The target is a DUF4296 domain-containing protein from Hymenobacteraceae.

Target sequence: MKKRLSVFLLSIFLLGCTPSPEKPADMLPEEKMTSVMIDIHLAEARVNNQVHHPDTARKVFKLLKKGILKKHGVSDSAFKHSYDFYLTNPAAMDKLYEKVIDSLSAREAKLTPQGKPLKVEPVTAI

Starting minibinder sequence: SDARVIRILEERIAAIAARIEEARREYAAGSGRDPDEILREIRALERLLRFYEENLRIYKALNQ

Computed backbone of the complex, before any changes:
């Protein structure tokens, strides 16, 4: 009886004309993917502000991306597979970007109106 | 492929832009919806659109 149910479920998976977005085996956790995407967007913004020659900017950015993945302990293939999942799952990608936006907004809110970092009370912490 | 990724991102960007235009028309028409809710939706969609546009630019820089 259970094996007939398993065959039925397998047949349902085969009926689709388009691939269902399955999570890859090496899918990054959502928090990790959020942190990596934040770093990538910040790196691109920094390069665009600091490096004006387009070919040099692209080369520097590629090096920064490689360093970001290394910093997070993320392989190129794991990132590529995770990115492809998000690309083919718009609801998940929208949610991911809302988390990215919220994190970047929180960093901006810690600045004074003149952009001075708030002096958080580490001196008052015991 | 790179062309597939770029097409998917461009289609998402166009879809979000169309949703923004629809919300702007709804705001201008004085629909039954709360105008402040419509404006909040437009602002949220504009932030999301900017990040999809950045994503497309980043993808091209890394893969082309």

All structures here are computer models, and every effect on binding is predicted from them rather than measured.

The first candidate carries N55F, and its predicted binding is severely impaired. In the starting design, binder Asn55 lies against the target's Tyr83 and Tyr97 and hydrogen-bonds to both. With phenylalanine there, the binder cannot be placed reliably. The ring probably asks for too much room while offering none of the amide's hydrogen bonds, and the starting design stays.

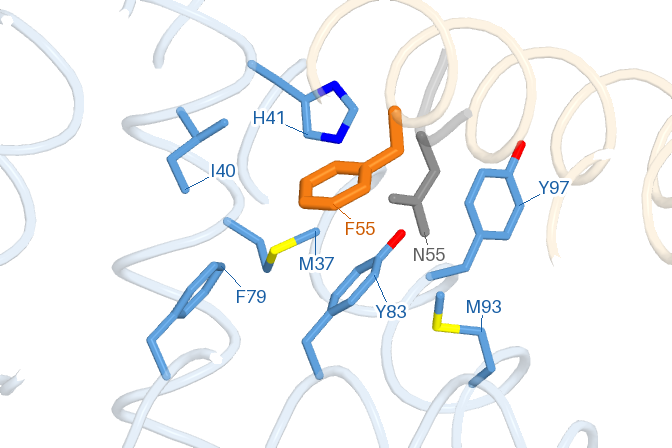
N55F, with the old side chain in gray, the new one in orange and target residues, including His41, Tyr83 and Tyr97, in blue. Only one of the repeated predictions is pictured each time, with dashes for its possible hydrogen bonds; some don't hold up in repeat predictions, and the text doesn't count them.

Judged against the starting design, Y59W confers no real change in predicted binding. Binder Tyr59 rests on the target's Tyr83, and tryptophan keeps that contact while reaching target Leu87 as well. The site appears to accept a larger aromatic ring without rewarding it, so tyrosine is retained.

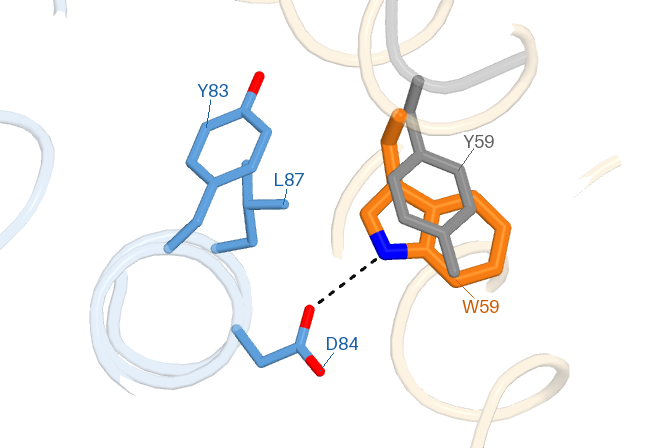
Y59W beside target Tyr83, Asp84 and Leu87.

The R4L candidate's modelled grip on the target is tighter than before. Arg4, on the binder's first helix, forms a salt bridge with target Asp84, whereas leucine finds no lasting partner. Binder Asp2 now pairs with target Lys80, although it also sits near the like charge of Asp84, and the backbone of binder Asn55 gains a hydrogen bond to target Tyr83. The benefit may therefore be indirect. R4L is carried forward.

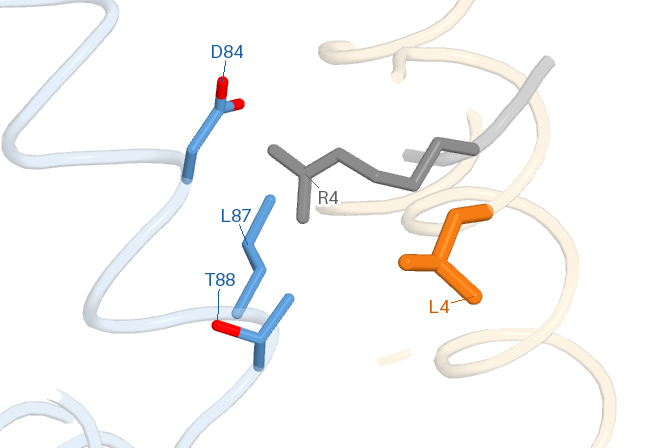
R4L with target Asp84, Leu87 and Thr88.

It would seem that adding V5I leaves predicted affinity where it was. Binder Val5 touches target Leu87, and the longer isoleucine extends to Asp84 and Thr88 too, while binder Asn55 loses its packing against target Tyr83. The gains and the loss may cancel, and valine stays.

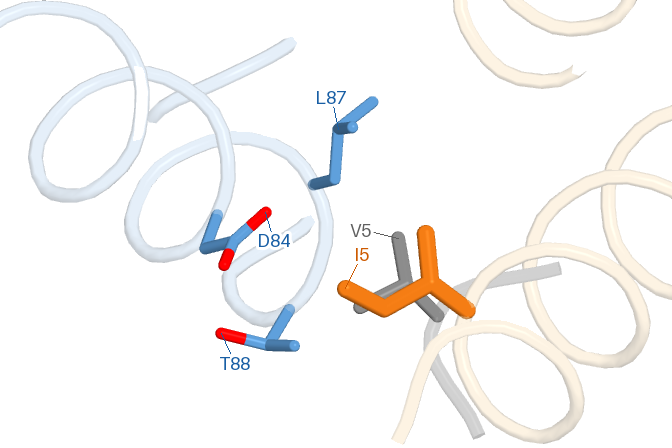
V5I next to target Asp84, Leu87 and Thr88.

In computed binding, the L48F candidate is essentially unchanged. Leu48, on the binder's second helix, leans on target Tyr97. Phenylalanine keeps that contact, adds a backbone hydrogen bond to the same residue and reaches target Asp94. The added contacts bring no clear advantage, and the substitution is set aside.

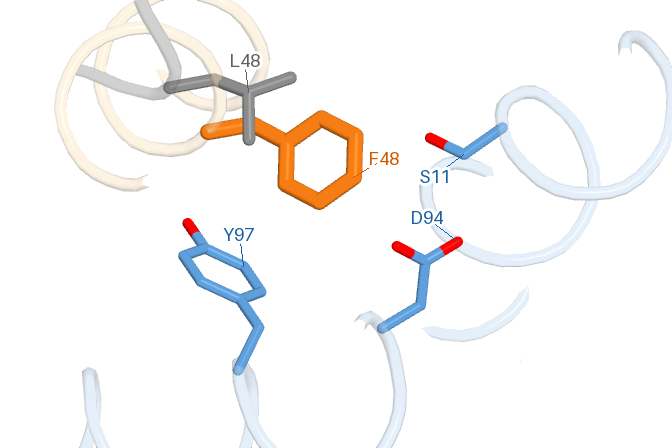
L48F among target Ser11, Asp94 and Tyr97.

Compared with the best design so far, Y52M confers greatly diminished binding in the prediction. Binder Tyr52 sits against target Met93 and hydrogen-bonds to Asp94, but the methionine candidate has no dependable bound arrangement. A flexible chain with no hydroxyl seems a poor substitute for a rigid ring with a polar tip. Tyr52 is kept.

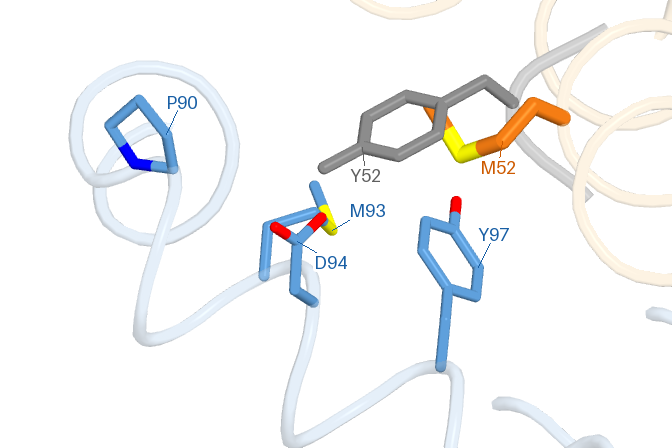
Y52M with target Pro90, Met93, Asp94 and Tyr97.

With L9Y, the binder's predicted grip is far looser than before. Like binder Leu9, the tyrosine touches target Leu87, and it adds hydrogen bonds to the target's Tyr83 and Tyr97. However, the binder shifts, separating its Asp2 from target Lys80 and its Ile8 from target Thr88. Making room for the ring plausibly costs more than the new bonds return, and the substitution is dropped.

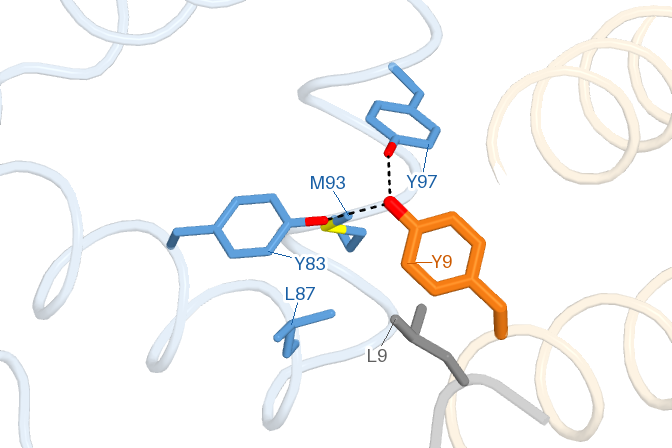
L9Y among target Tyr83, Leu87, Met93 and Tyr97.

The models suggest that R12N leaves affinity for the target higher. Binder Arg12 forms a salt bridge with target Asp94, while asparagine makes no persistent contact. The binder resettles, bringing its Phe51 onto target Leu96 and its Asn63 onto target Lys80, and its losses include the hydrogen bond from Tyr52 to target Asp94. The shorter side chain may permit a better overall fit. R12N joins R4L in the best design so far.

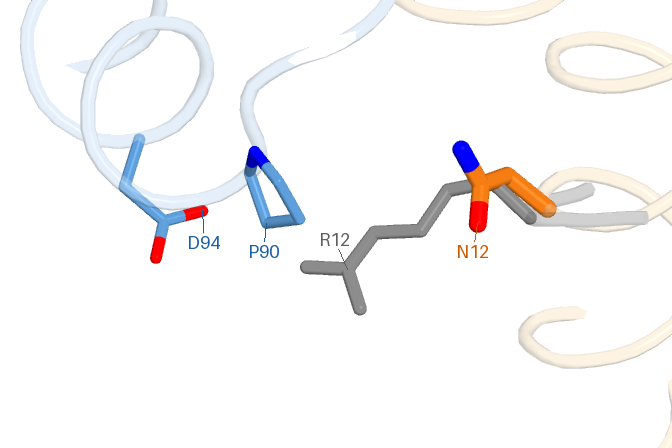
R12N near target Pro90 and Asp94.

Binding-wise, the L62Y candidate is predicted to be badly impaired. Binder Leu62 nestles against the target's Phe61 and Lys65. Tyrosine keeps Lys65 but leaves Phe61 for target Phe79 and Lys80, with a hydrogen bond to Asp76. Elsewhere, binder Phe51 parts from target Leu96, and binder Glu54 approaches the like-charged target Glu44. The new contacts apparently cannot replace leucine's fit, so Leu62 remains.

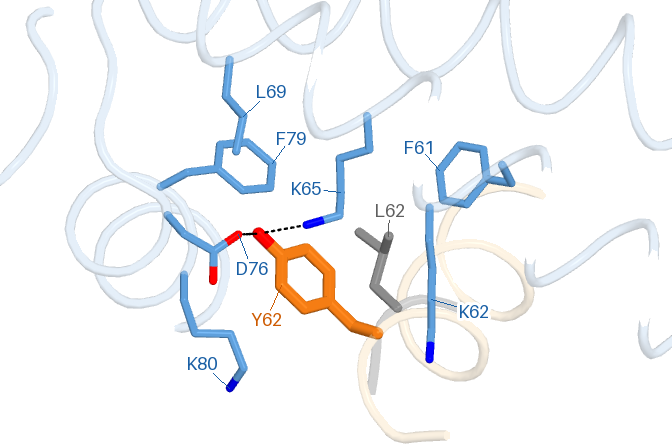
L62Y with target Phe61, Lys65, Asp76, Phe79 and Lys80.

Judged against the design carrying R4L and R12N, L48F confers diminished predicted binding. Either side chain lies on target Tyr97, but with phenylalanine the binder moves, its Val5 meeting target Asp84 and its Phe51 losing target Leu96. The same substitution is neutral before R12N, which suggests that the resettled binder has less tolerance for bulk here. Leu48 is retained.

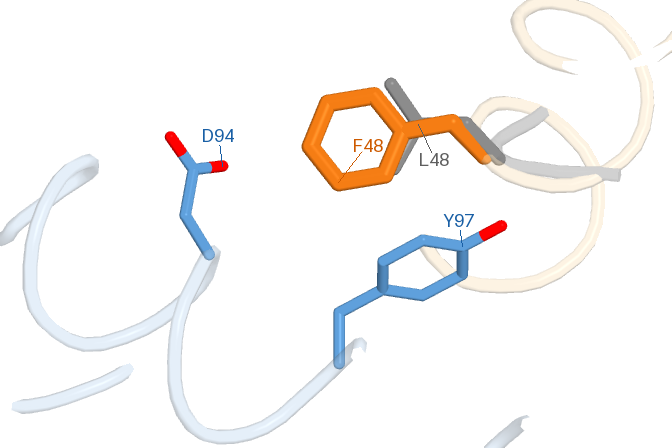
L48F beside target Asp94 and Tyr97.

The I8T candidate's expected grip is no tighter or looser than before. Isoleucine and threonine both touch target Thr88, and a shift of the binder brings its Val5 against target Asp84 and Thr88. A smaller, more polar residue seems to serve about equally well, and the substitution is not adopted.

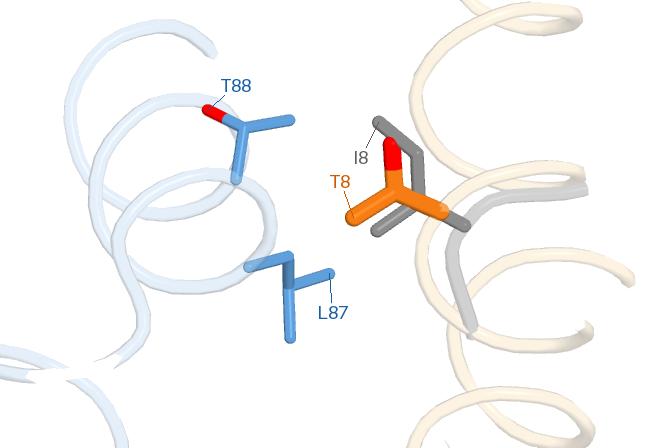
I8T next to target Leu87 and Thr88.

It appears that L62E leaves computed affinity far lower. Binder Leu62's contacts with target Phe61 and Lys65 give way to a complex that cannot be modelled with any certainty. Glutamate might look like a partner for the nearby target lysines, but the likelier need is for a nonpolar surface against the Phe61 ring. Leucine stays.

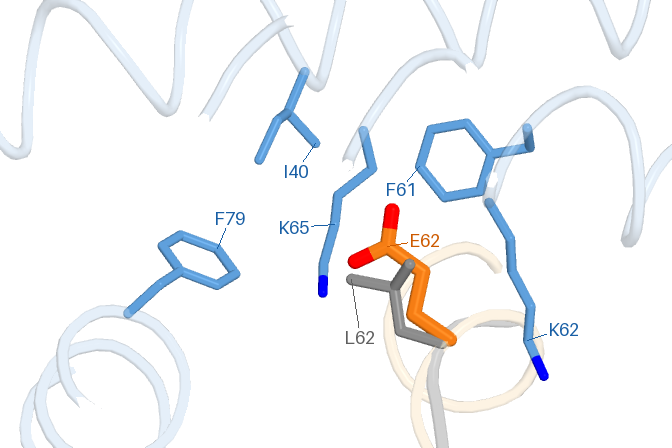
L62E laid onto the earlier design's pose, with target Phe61, Lys62 and Lys65.

As for predicted binding, the R57K candidate is about unchanged. Binder Arg57 makes a salt bridge with target Glu44 that lysine does not sustain, and binder Glu54 loses its hydrogen bond to target His41. Meanwhile, binder Val5 gains contact with target Asp84 and Thr88. Either the polar links contribute little or the new packing offsets their loss. Arg57 is kept.

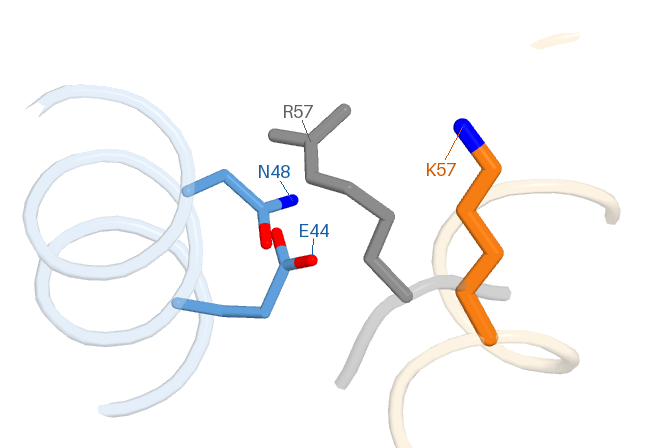
R57K near target Glu44 and Asn48.

Set against the best design so far, Y59Q confers much weaker modelled binding. Binder Tyr59 now lays its ring on the target's Tyr83 and Leu87 and hydrogen-bonds to Lys80 and Asp84. With glutamine, no trustworthy placement emerges. Since tryptophan is tolerated in the starting design, the important feature is probably a broad aromatic face. Tyr59 remains.

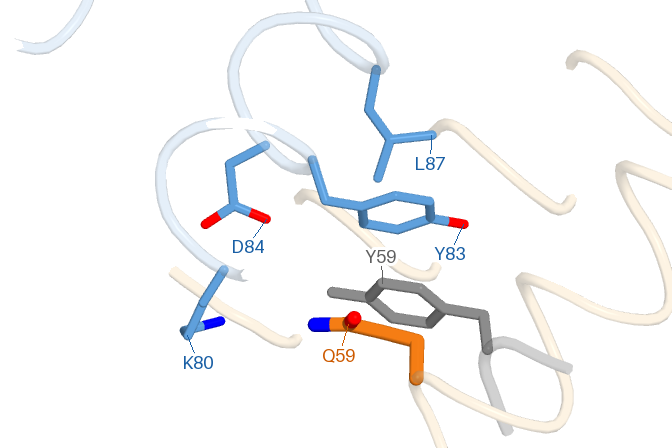
Y59Q among target Lys80, Tyr83, Asp84 and Leu87.

The L62N candidate's hold on the target is predicted to be far looser. In place of leucine's packing against target Phe61 and Lys65, asparagine hydrogen-bonds to the backbone of target Ile126, with the binder in a different orientation. Asparagine is close to leucine in size, so polarity is the more likely problem. The substitution is dropped.

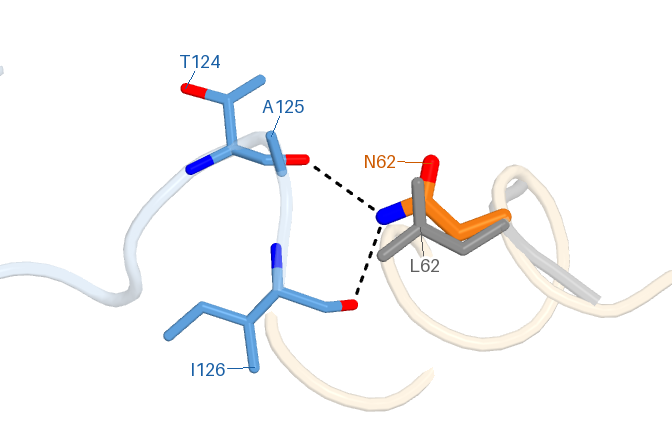
L62N with the old binder laid onto the new pose, beside target Thr124, Ala125 and Ile126.

It would seem that L9A leaves predicted affinity higher. Alanine still touches target Leu87, as binder Leu9 does. Binder Val5 gains target Asp84 and Thr88, and binder Asn12 meets target Pro90. In exchange, binder Leu48 leaves target Tyr97, and binder Asn55 gives up contact with target Leu87 and a side-chain hydrogen bond to Tyr83. Together with L9Y, this suggests that a small residue lets the first helix seat more comfortably. L9A is carried forward with R4L and R12N.

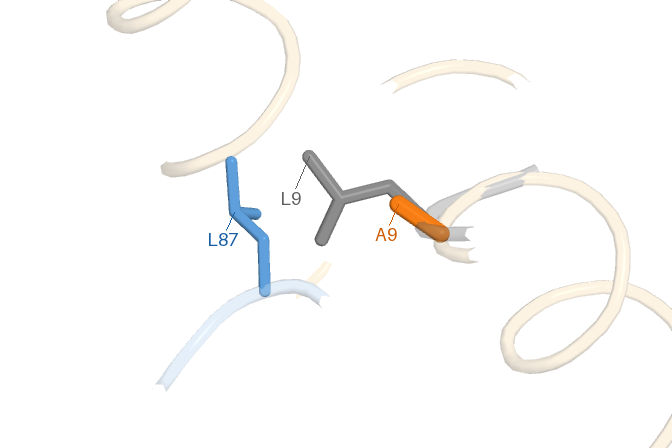
L9A with the old binder laid onto the new pose, beside target Leu87.

In modelled binding, the I8M candidate is effectively unchanged. Methionine preserves binder Ile8's contact with target Thr88 and stretches to target Pro21. As with threonine, the position seems fairly indifferent to which side chain meets Thr88, and isoleucine stays.

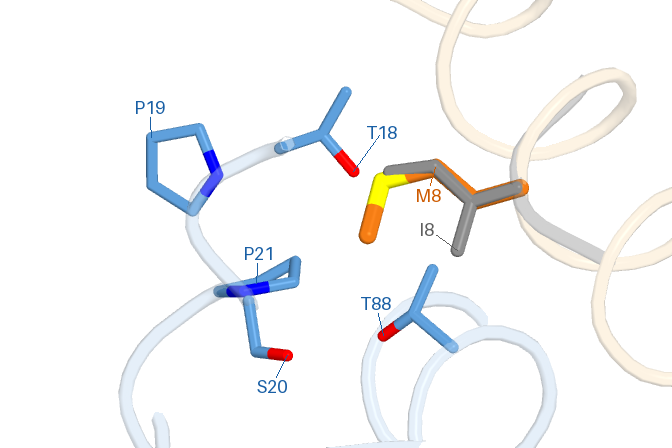
I8M with target Pro21 and Thr88.

Relative to the best design so far, N55I confers sharply diminished predicted binding. Binder Asn55 here hydrogen-bonds to target His41, bonds through its backbone to Tyr83, and fits against Tyr83 and Met93. Isoleucine instead meets target Leu42 and Leu104 in a different binding arrangement. As with phenylalanine, a nonpolar side chain seems unable to stand in for the amide, and Asn55 is kept.

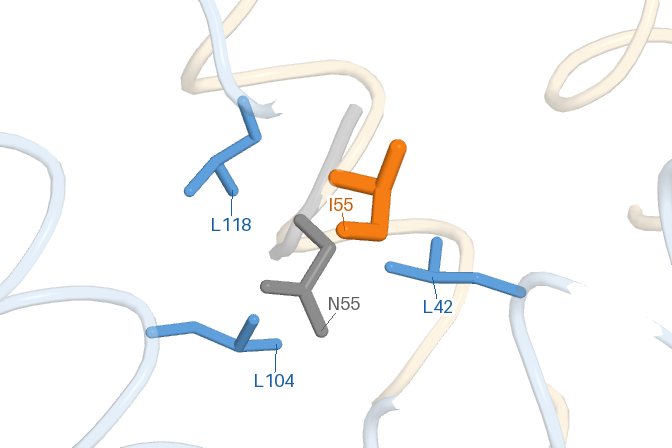
N55I with the old binder laid onto the new pose, near target Leu42, Leu104 and Leu118.

With R7G, the computed grip is neither tighter nor looser than before. Binder Arg7 only grazes target Thr18, and glycine has no regular contact with the target. There is apparently little interaction to lose, and the substitution is not taken up.

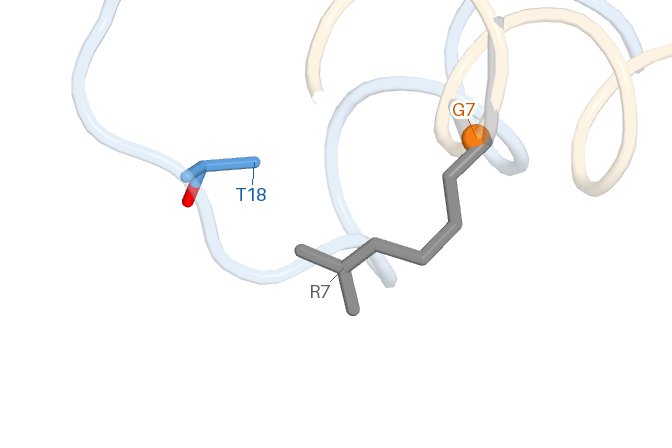
R7G near target Thr18.

The best design overall combines R4L, L9A and R12N. It is predicted to bind far better than the starting design, and its interface is modelled with confidence.

Final sequence: SDALVIRIAEENIAAIAARIEEARREYAAGSGRDPDEILREIRALERLLRFYEENLRIYKALNQ

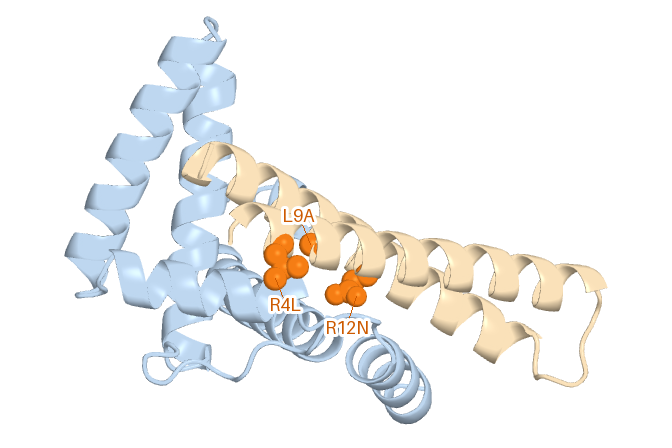
The whole final complex, with the target in pale blue, the binder in pale orange and the side chains introduced by R4L, L9A and R12N as orange spheres.

The predictions favor a binder anchored by its second helix. Binder position 55 suits a small polar amide near target His41 and Tyr83, and both hydrophobic replacements fare very poorly. Position 52 favors tyrosine over methionine, with the ring against target Leu87, Pro90 and Met93. Position 59 calls for an aromatic ring over target Tyr83 and Leu87. Position 62 favors leucine against target Phe61 and Lys65, where tyrosine, glutamate and asparagine all carry a large predicted cost. Binder Phe51 and Ile58 also pack broadly in the final model, and binder Ile16, Glu41 and Leu45 meet the target's N-terminal helix, but no candidate tests these positions.

On the binder's first helix, the predictions favor alanine at position 9, facing target Leu87, and leucine and asparagine over the arginines at positions 4 and 12, even though salt bridges to target Asp84 and Asp94 are given up. Binder positions 5, 7, 8 and 57 tolerate the substitutions tried. The things to avoid are bulk at position 9, a ring at 48 once Asn12 is present, a nonpolar residue at 55, loss of the ring at 52 or 59, and polarity at 62. Added contacts alone are a poor guide, since predicted binding to this target appears to depend more on how the two helices sit as a whole.